Our target is an Asp23/Gls24 family envelope stress response protein from Veillonellaceae, possibly a single domain of it: MSSGGEGKDYVVSQAALEKIVRTAASGTTGVAPDKKVRLTVKQKDGAVTVQIQIAALYGSRLRELALAVQHHTAQAVRDMIGPDALTVDVTIDDIVMPREA

Our starting binder is a 124-residue nanobody: EVQLLESGGGEVQPGGSLRLSCAASGFTLSSYAMSWYRQAPGKQREWVSTITRGGRTLYAESVKGRFTISRDNAKNTLYLQMSSLRAEDTAVYYCAKARYPTVIPGLEGEYDYWGQGTLVTVKP

Modelled complex:
């Protein structure tokens, strides 16, 4: 999964890993699409730790949204990187109000 | 078929120690990350500790420095050494097997097999 070919591990750049995380998080229904996802990603000793700050669309069930972002991001990192351990922490730090008539 | 059987629970005074065991059968324990969870009465089950396939240990903040997860691969057994026990540690403790090679400790859906639990009671 995360192993490289011919007996060598490949290295995923910090930028590539951040892009994987940002794409997965921003693609989750309920995350405000026009707000840039803020993130911190660390790789060490086969472990990946991800901290994500998102803006939620008003009316979202916030616990369910945070769990969905966590799940979607975890799946992407697992599928593309395959670390031994993964932690994904999600914080909702903004709520985007829809326009009302 | 996979089975997990916890043991070692009991009553203990505050400040005391217990060692929990989780005997695994039907799979090689060291091929998967293993976790301990606990559930106090009326509360949701919460993650306590994880040991990864590679032997890295992870702990919930509430138990860090007091609990130690370990395994004995020859006995196919997972352990949780608990010390400095407090009233809030009273709970049924469960071991759980990670579903995937990558463990995500805090997500219950990431585990495919659970033991039936062992009760730890810390007396006042």
């Amino acid at each position: 999964m995360s192993s490289g070919g011919e007996g060598k591990d490949y290295v995923v750049s910090q930028a590539a890993l951040e892009k994987i995380v940002r794409t997965a998080a921003s693609g989750t229904t309920g995350v405000a699409p026009d707000k840039k996802v803020r993130l911190t990603v660390k790789q060490k000793d086969g472990a990946v730790t991800v901290q994500i700050q998102i803006a939620a669309l008003y009316g979202s069930r916030l616990r369910e949204l945070a769990l969905a972002v966590q799940h979607h991001t975890a799946q992407a990192v697992r599928d593309m990187i395959g670390p031994d351990a993964l932690t994904v922490d999600v914080t909702i730090d903004d709520i985007v109000m829809p326009r009302e008539a | 078929e996979v089975q997990l059987l916890e043991s070692g629970g009991g009553e203990v005074q505050p400040g005391g120690s217990l060692r929990l065991s989780c005997a695994a059968s039907g799979f090689t324990l060291s091929s998967y990350a293993m976790s301990w969870y606990r559930q106090a009465p009326g509360k949701q089950r919460e993650w306590v500790s994880t040991i990864t396939r590679g032997g890295r240990t992870l702990y919930a903040e509430s138990v860090k420095g007091r609990f130690t997860i370990s395994r004995d691969n020859a006995k196919n057994t997972l352990y949780l050494q608990m010390s400095s026990l407090r009233a809030e540690d009273t709970a049924v403790y469960y071991c759980a097997k990670a579903r995937y090679p990558t463990v995500i400790p805090g997500l219950e859906g990431e585990y495919d097999y659970w033991g039936q639990g062992t009760l730890v009671t810390v007396k006042p």

The site combines a target helix carrying Q70, H71, A74 and R78, a loop from G82 to D84, and the strand that follows. The binder's CDR3 does most of the work. Its V103 pairs backbones with target D84 and L86, while T102 hydrogen-bonds to the backbone of target P83. Along the helix, binder I104 meets target A74, L107 meets target Q70, and Y100 and E110 engage target R78. From CDR2, R56 forms a salt bridge with target D45.

Numbering is sequential along each chain, with no antibody scheme. The structures and binding changes all come from computer prediction, not laboratory measurement. We compare each design with the parent, meaning the best design so far, and every replacement is in the binder.

Incorporating I104->Q is predicted to reduce affinity. Isoleucine lies against target A74 and L86, whereas the glutamine design cannot be placed reliably. A polar amide probably suits this hydrophobic patch poorly, and we keep the parent.

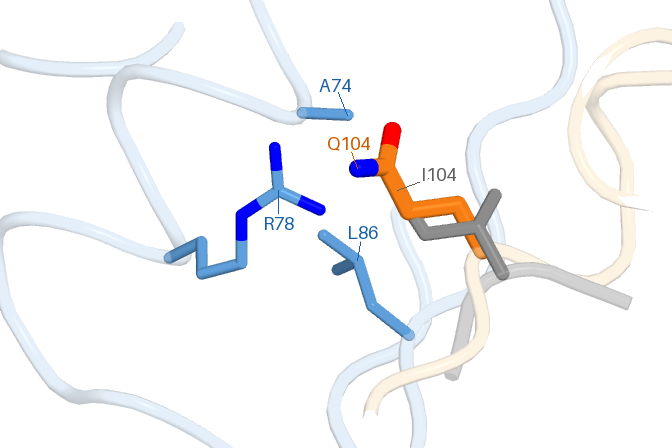
I104->Q beside target A74, R78 and L86, with the old side chain gray, the new one orange and the target's residues blue. These views use one predicted model apiece and draw its polar contacts as dashes; the discussion ignores those that don't recur across predictions.

The predicted affinity conferred by G54->R + P105->I far exceeds that of the parent. In CDR2, glycine has no lasting contact, but arginine forms a salt bridge with target D84, which binder T52 now touches too. In CDR3, proline only grazes the target strand, while isoleucine, with a backbone NH to offer, pairs with the backbone of target L86. Binder T102 loses contact with target A85. Either replacement could explain the gain, and both go forward.

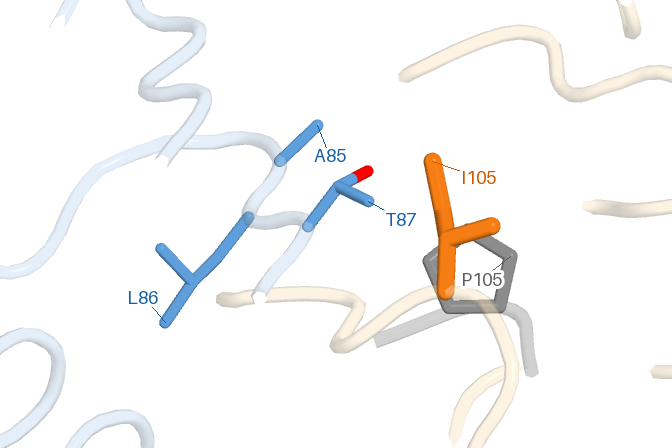
P105->I beside target A85, L86 and T87.

When I104->V is introduced into this parent, modelled binding improves. Valine keeps target A74 and L86 but no longer reaches target R78. Elsewhere, binder R56 gains a hydrogen bond to the backbone of target D45, and binder R53 loses a salt bridge with target D84. The patch seems to prefer a compact hydrophobic group, and we carry valine forward.

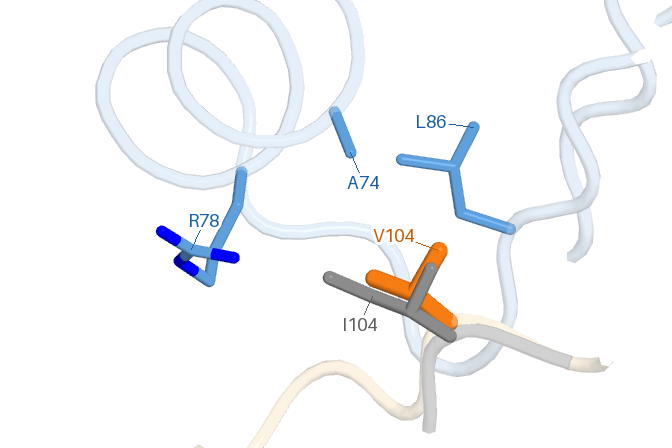
I104->V near target A74, R78 and L86.

Incorporating R54->G + V103->I is expected to reduce affinity sharply. Isoleucine preserves valine's backbone pairing and its contact with target A85, while glycine gives up the salt bridge to target D84. That points toward the missing arginine, although the extra bulk at 103 is not tested separately. The parent stays.

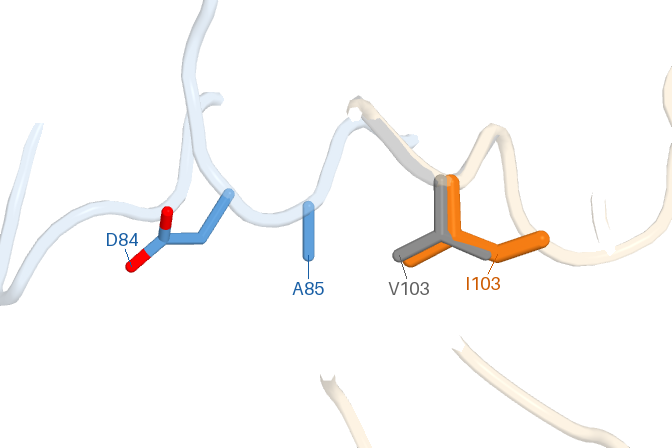
V103->I beside target D84 and A85.

The computed affinity conferred by L107->Y trails the parent's by a wide margin. Leucine rests on target Q70 and H71, and with tyrosine no dependable binding arrangement emerges. The ring may be too large for this spot on the helix, so leucine remains.

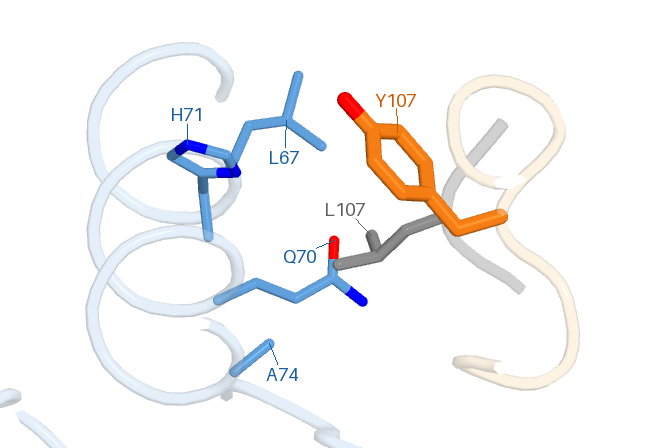
L107->Y with target L67, Q70, H71 and A74.

When L107->G is introduced instead, predicted binding is greatly weakened, and the binder's placement is again uncertain. Glycine has no side chain to cover target Q70 and H71, and it may also loosen the loop. We keep leucine.

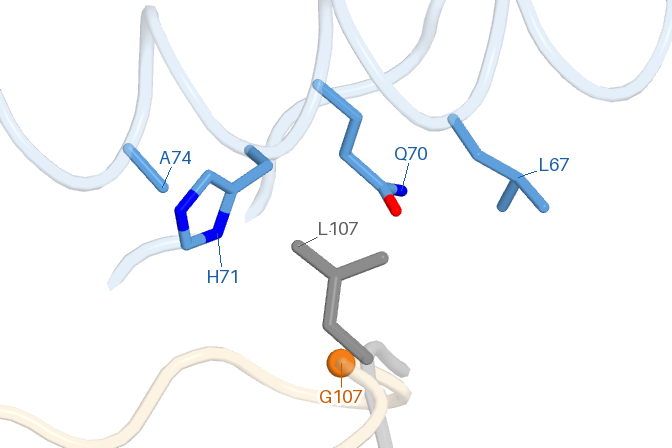
L107->G with target L67, Q70, H71 and A74.

Incorporating L58->F + L107->F is predicted to lower affinity substantially. Binder L58 only brushes target A85, whereas phenylalanine settles against target A47 and A85. F107 retains target Q70 and H71, and binder R53 and R56 gain salt bridges to target D84 and D45, respectively. These contacts do not explain the loss, and neither replacement is kept.

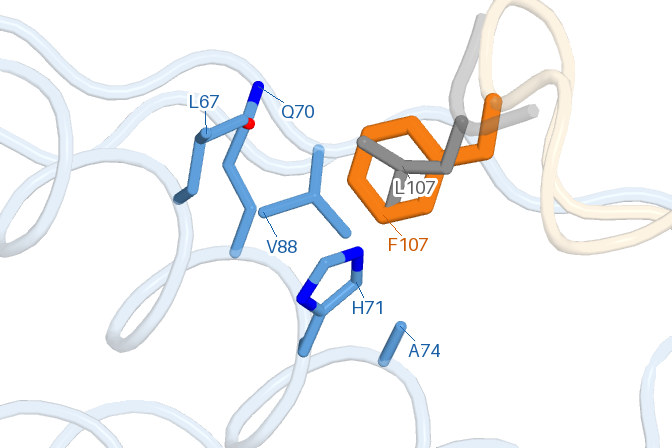
L107->F near target L67, Q70, H71, A74 and V88.

The modelled affinity conferred by I105->P roughly equals that of the parent. Proline forfeits the backbone hydrogen bond to target L86 and only skims the strand, while binder T52 gains a hydrogen bond to target D84. The pairing at 105 therefore looks dispensable, which suggests that R54 supplies most of the earlier joint gain. The parent keeps I105.

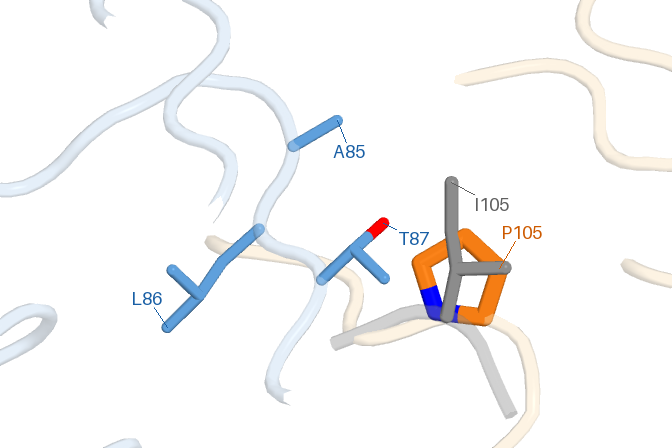
I105->P beside target A85, L86 and T87.

When R54->S + T102->H is introduced, computed binding is much weaker. In the parent, R54 pairs with target D84, and T102 nestles against target R78 and P83. The new design has no trustworthy placement, so lost charge and added bulk are both possible causes. We keep neither replacement.

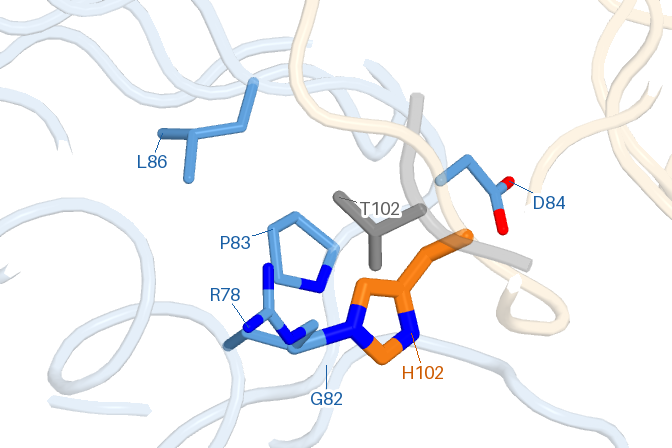
T102->H among target R78, G82, P83, D84 and L86.

Incorporating Y100->G + V103->P is expected to reduce affinity. Glycine loses tyrosine's contact with target R78, and proline, lacking a backbone NH, loses valine's pairing with target D84 and L86. The effects spread through the binder: T102 rearranges its contacts, V104 leaves target A74, and R54 loses its salt bridge, though T52 gains a hydrogen bond to target D84. Either replacement could be responsible, and the parent stands.

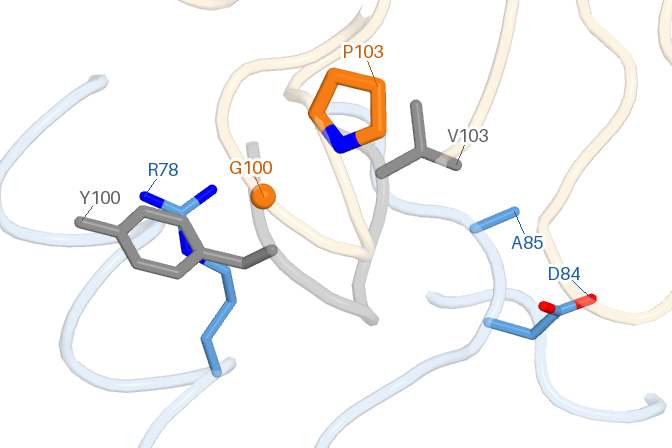
Y100->G + V103->P near target R78, D84 and A85.

The predicted affinity conferred by T102->V falls far below the parent's. Valine is nearly threonine's shape but lacks its hydroxyl, and this design cannot be positioned with confidence. We can infer that threonine's hydrogen bond to the backbone of target P83 matters, and T102 stays.

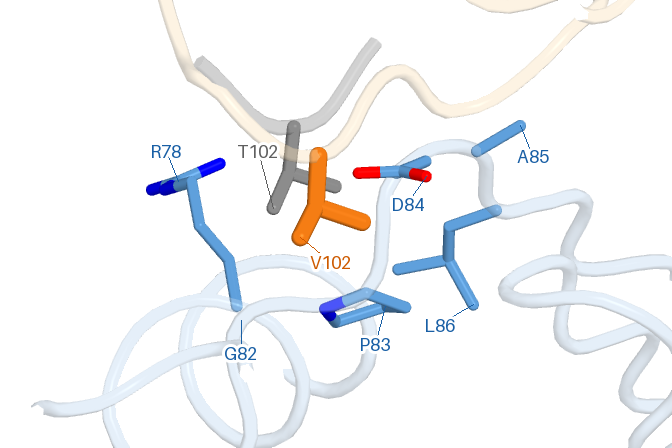
T102->V laid onto the parent's pose, with target R78, G82, P83, D84, A85 and L86.

When R53->S + Y100->T is introduced, modelled binding weakens severely. In the parent, R53 lightly touches target D84 and Y100 leans on target R78, but the new complex is too uncertain to read. Losing positive charge, aromatic surface or both may be the cause. We retain the parent.

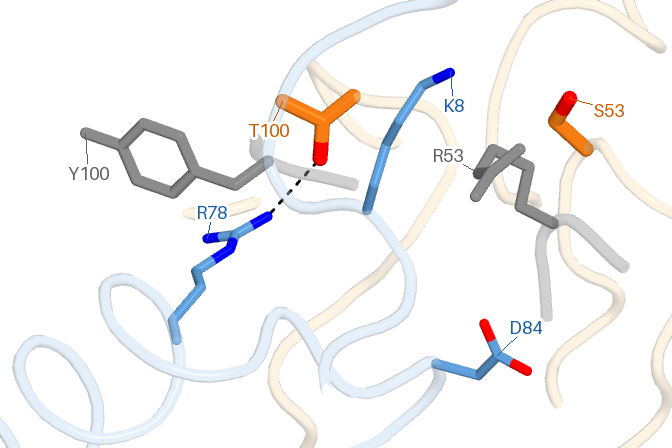
R53->S + Y100->T with target K8, R78 and D84.

Incorporating A33->G is predicted to boost affinity. Neither residue at this CDR1 position makes a persistent target contact, but binder R53 regains its salt bridge with target D84. The effect is presumably indirect, with the missing methyl group perhaps letting neighbouring loops settle differently. This design becomes the parent.

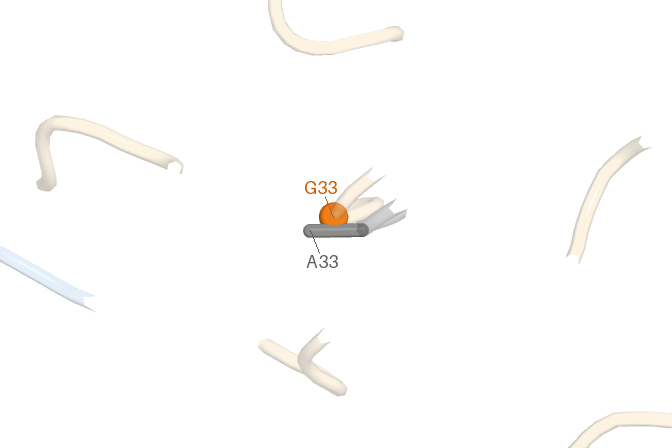
A33->G, with no target residue close enough to draw.

The computed affinity conferred by T102->H alone trails far behind the new parent's. Histidine still touches target P83, but it leaves target R78, and its hydrogen bond goes to the backbone of target G82 instead of P83. Together with the valine result, this suggests that both small size and a well-placed hydroxyl count. Threonine remains.

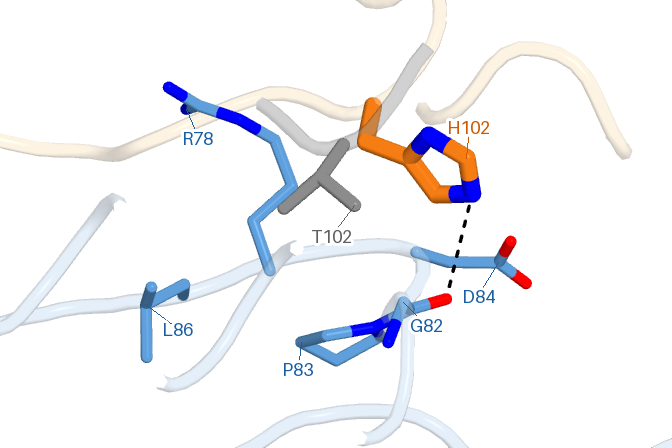
T102->H beside target R78, G82, P83, D84 and L86.

When T52->K + R56->Y is introduced into CDR2, predicted binding drops steeply. Lysine keeps threonine's contact with target D84 and adds target A85, but forms no salt bridge. Tyrosine loses arginine's hold on target D45, including the hydrogen bond to its backbone. That loss is a plausible cause, as is crowding at 52, and neither replacement goes forward.

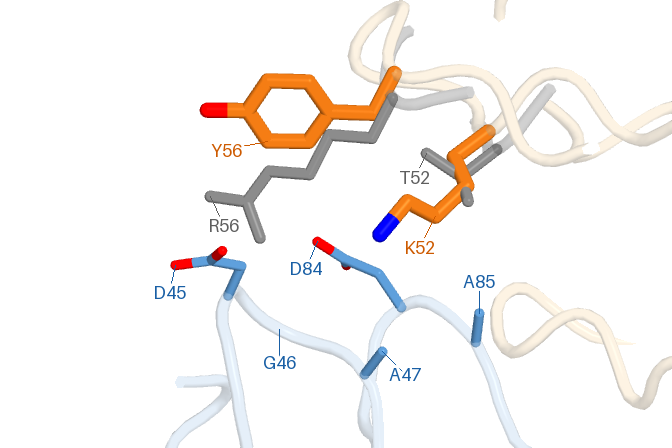
T52->K + R56->Y near target D45, G46, A47, D84 and A85.

Incorporating E110->S is expected to lower affinity. Glutamate hydrogen-bonds to target H71 and forms a salt bridge with target R78, while serine scarcely reaches the histidine. Both length and negative charge appear useful here, and we keep glutamate.

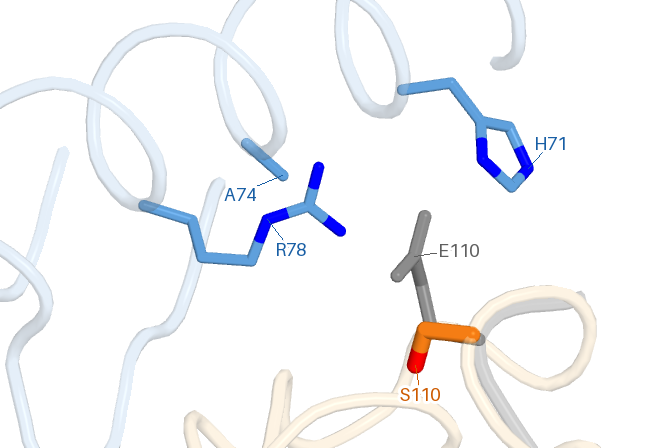
E110->S beside target H71, A74 and R78.

The modelled affinity conferred by L107->Y, now alongside G33, falls far short of the parent's. Tyrosine keeps target Q70 but trades target H71 for target V88, hydrogen-bonding to its backbone. Binder E110 also loses its grip on target H71. The new contacts apparently cannot make up for those lost on the helix, so leucine stays.

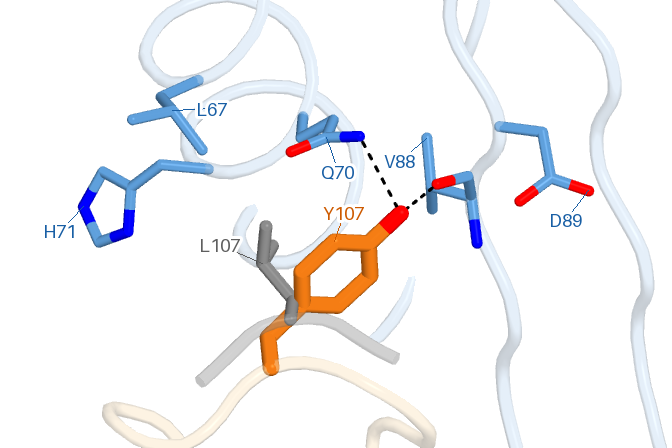
L107->Y among target L67, Q70, H71, V88 and D89.

The best design overall carries A33->G + G54->R + I104->V + P105->I, has a confidently modelled interface, and far exceeds the start in predicted binding: EVQLLESGGGEVQPGGSLRLSCAASGFTLSSYGMSWYRQAPGKQREWVSTITRRGRTLYAESVKGRFTISRDNAKNTLYLQMSSLRAEDTAVYYCAKARYPTVVIGLEGEYDYWGQGTLVTVKP

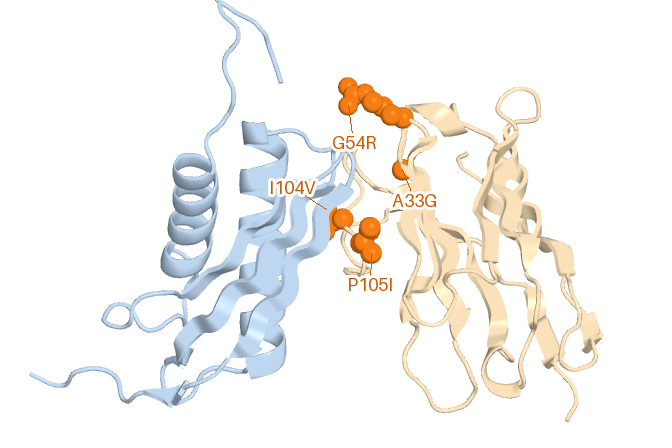
The whole final complex, with the target pale blue, the binder pale orange and the side chains that differ from the start as orange spheres.

So what does this target want from a binder? In CDR3, the predictions favor threonine at 102 for the backbone of target P83, a residue at 103 that can pair like a strand, as valine does, and a compact hydrophobic side chain at 104 for target A74 and L86. Along the helix, they favor leucine at 107 for target Q70 and H71, and glutamate at 110 for target H71 and R78. Tyrosine at 100 covers target R78, though it is never tested alone, and position 105 accepts isoleucine or proline.

In CDR2, the favored designs present T52, R53 and R54 to target D84 and R56 to target D45, a preference drawn from paired replacements. Glycine at 33 seems to help indirectly. The predictions argue against valine or histidine at 102, a polar amide at 104, aromatic rings or glycine at 107, and a short neutral side chain at 110. More tentatively, they discourage proline at 103 and removing the arginines that face the target's aspartates.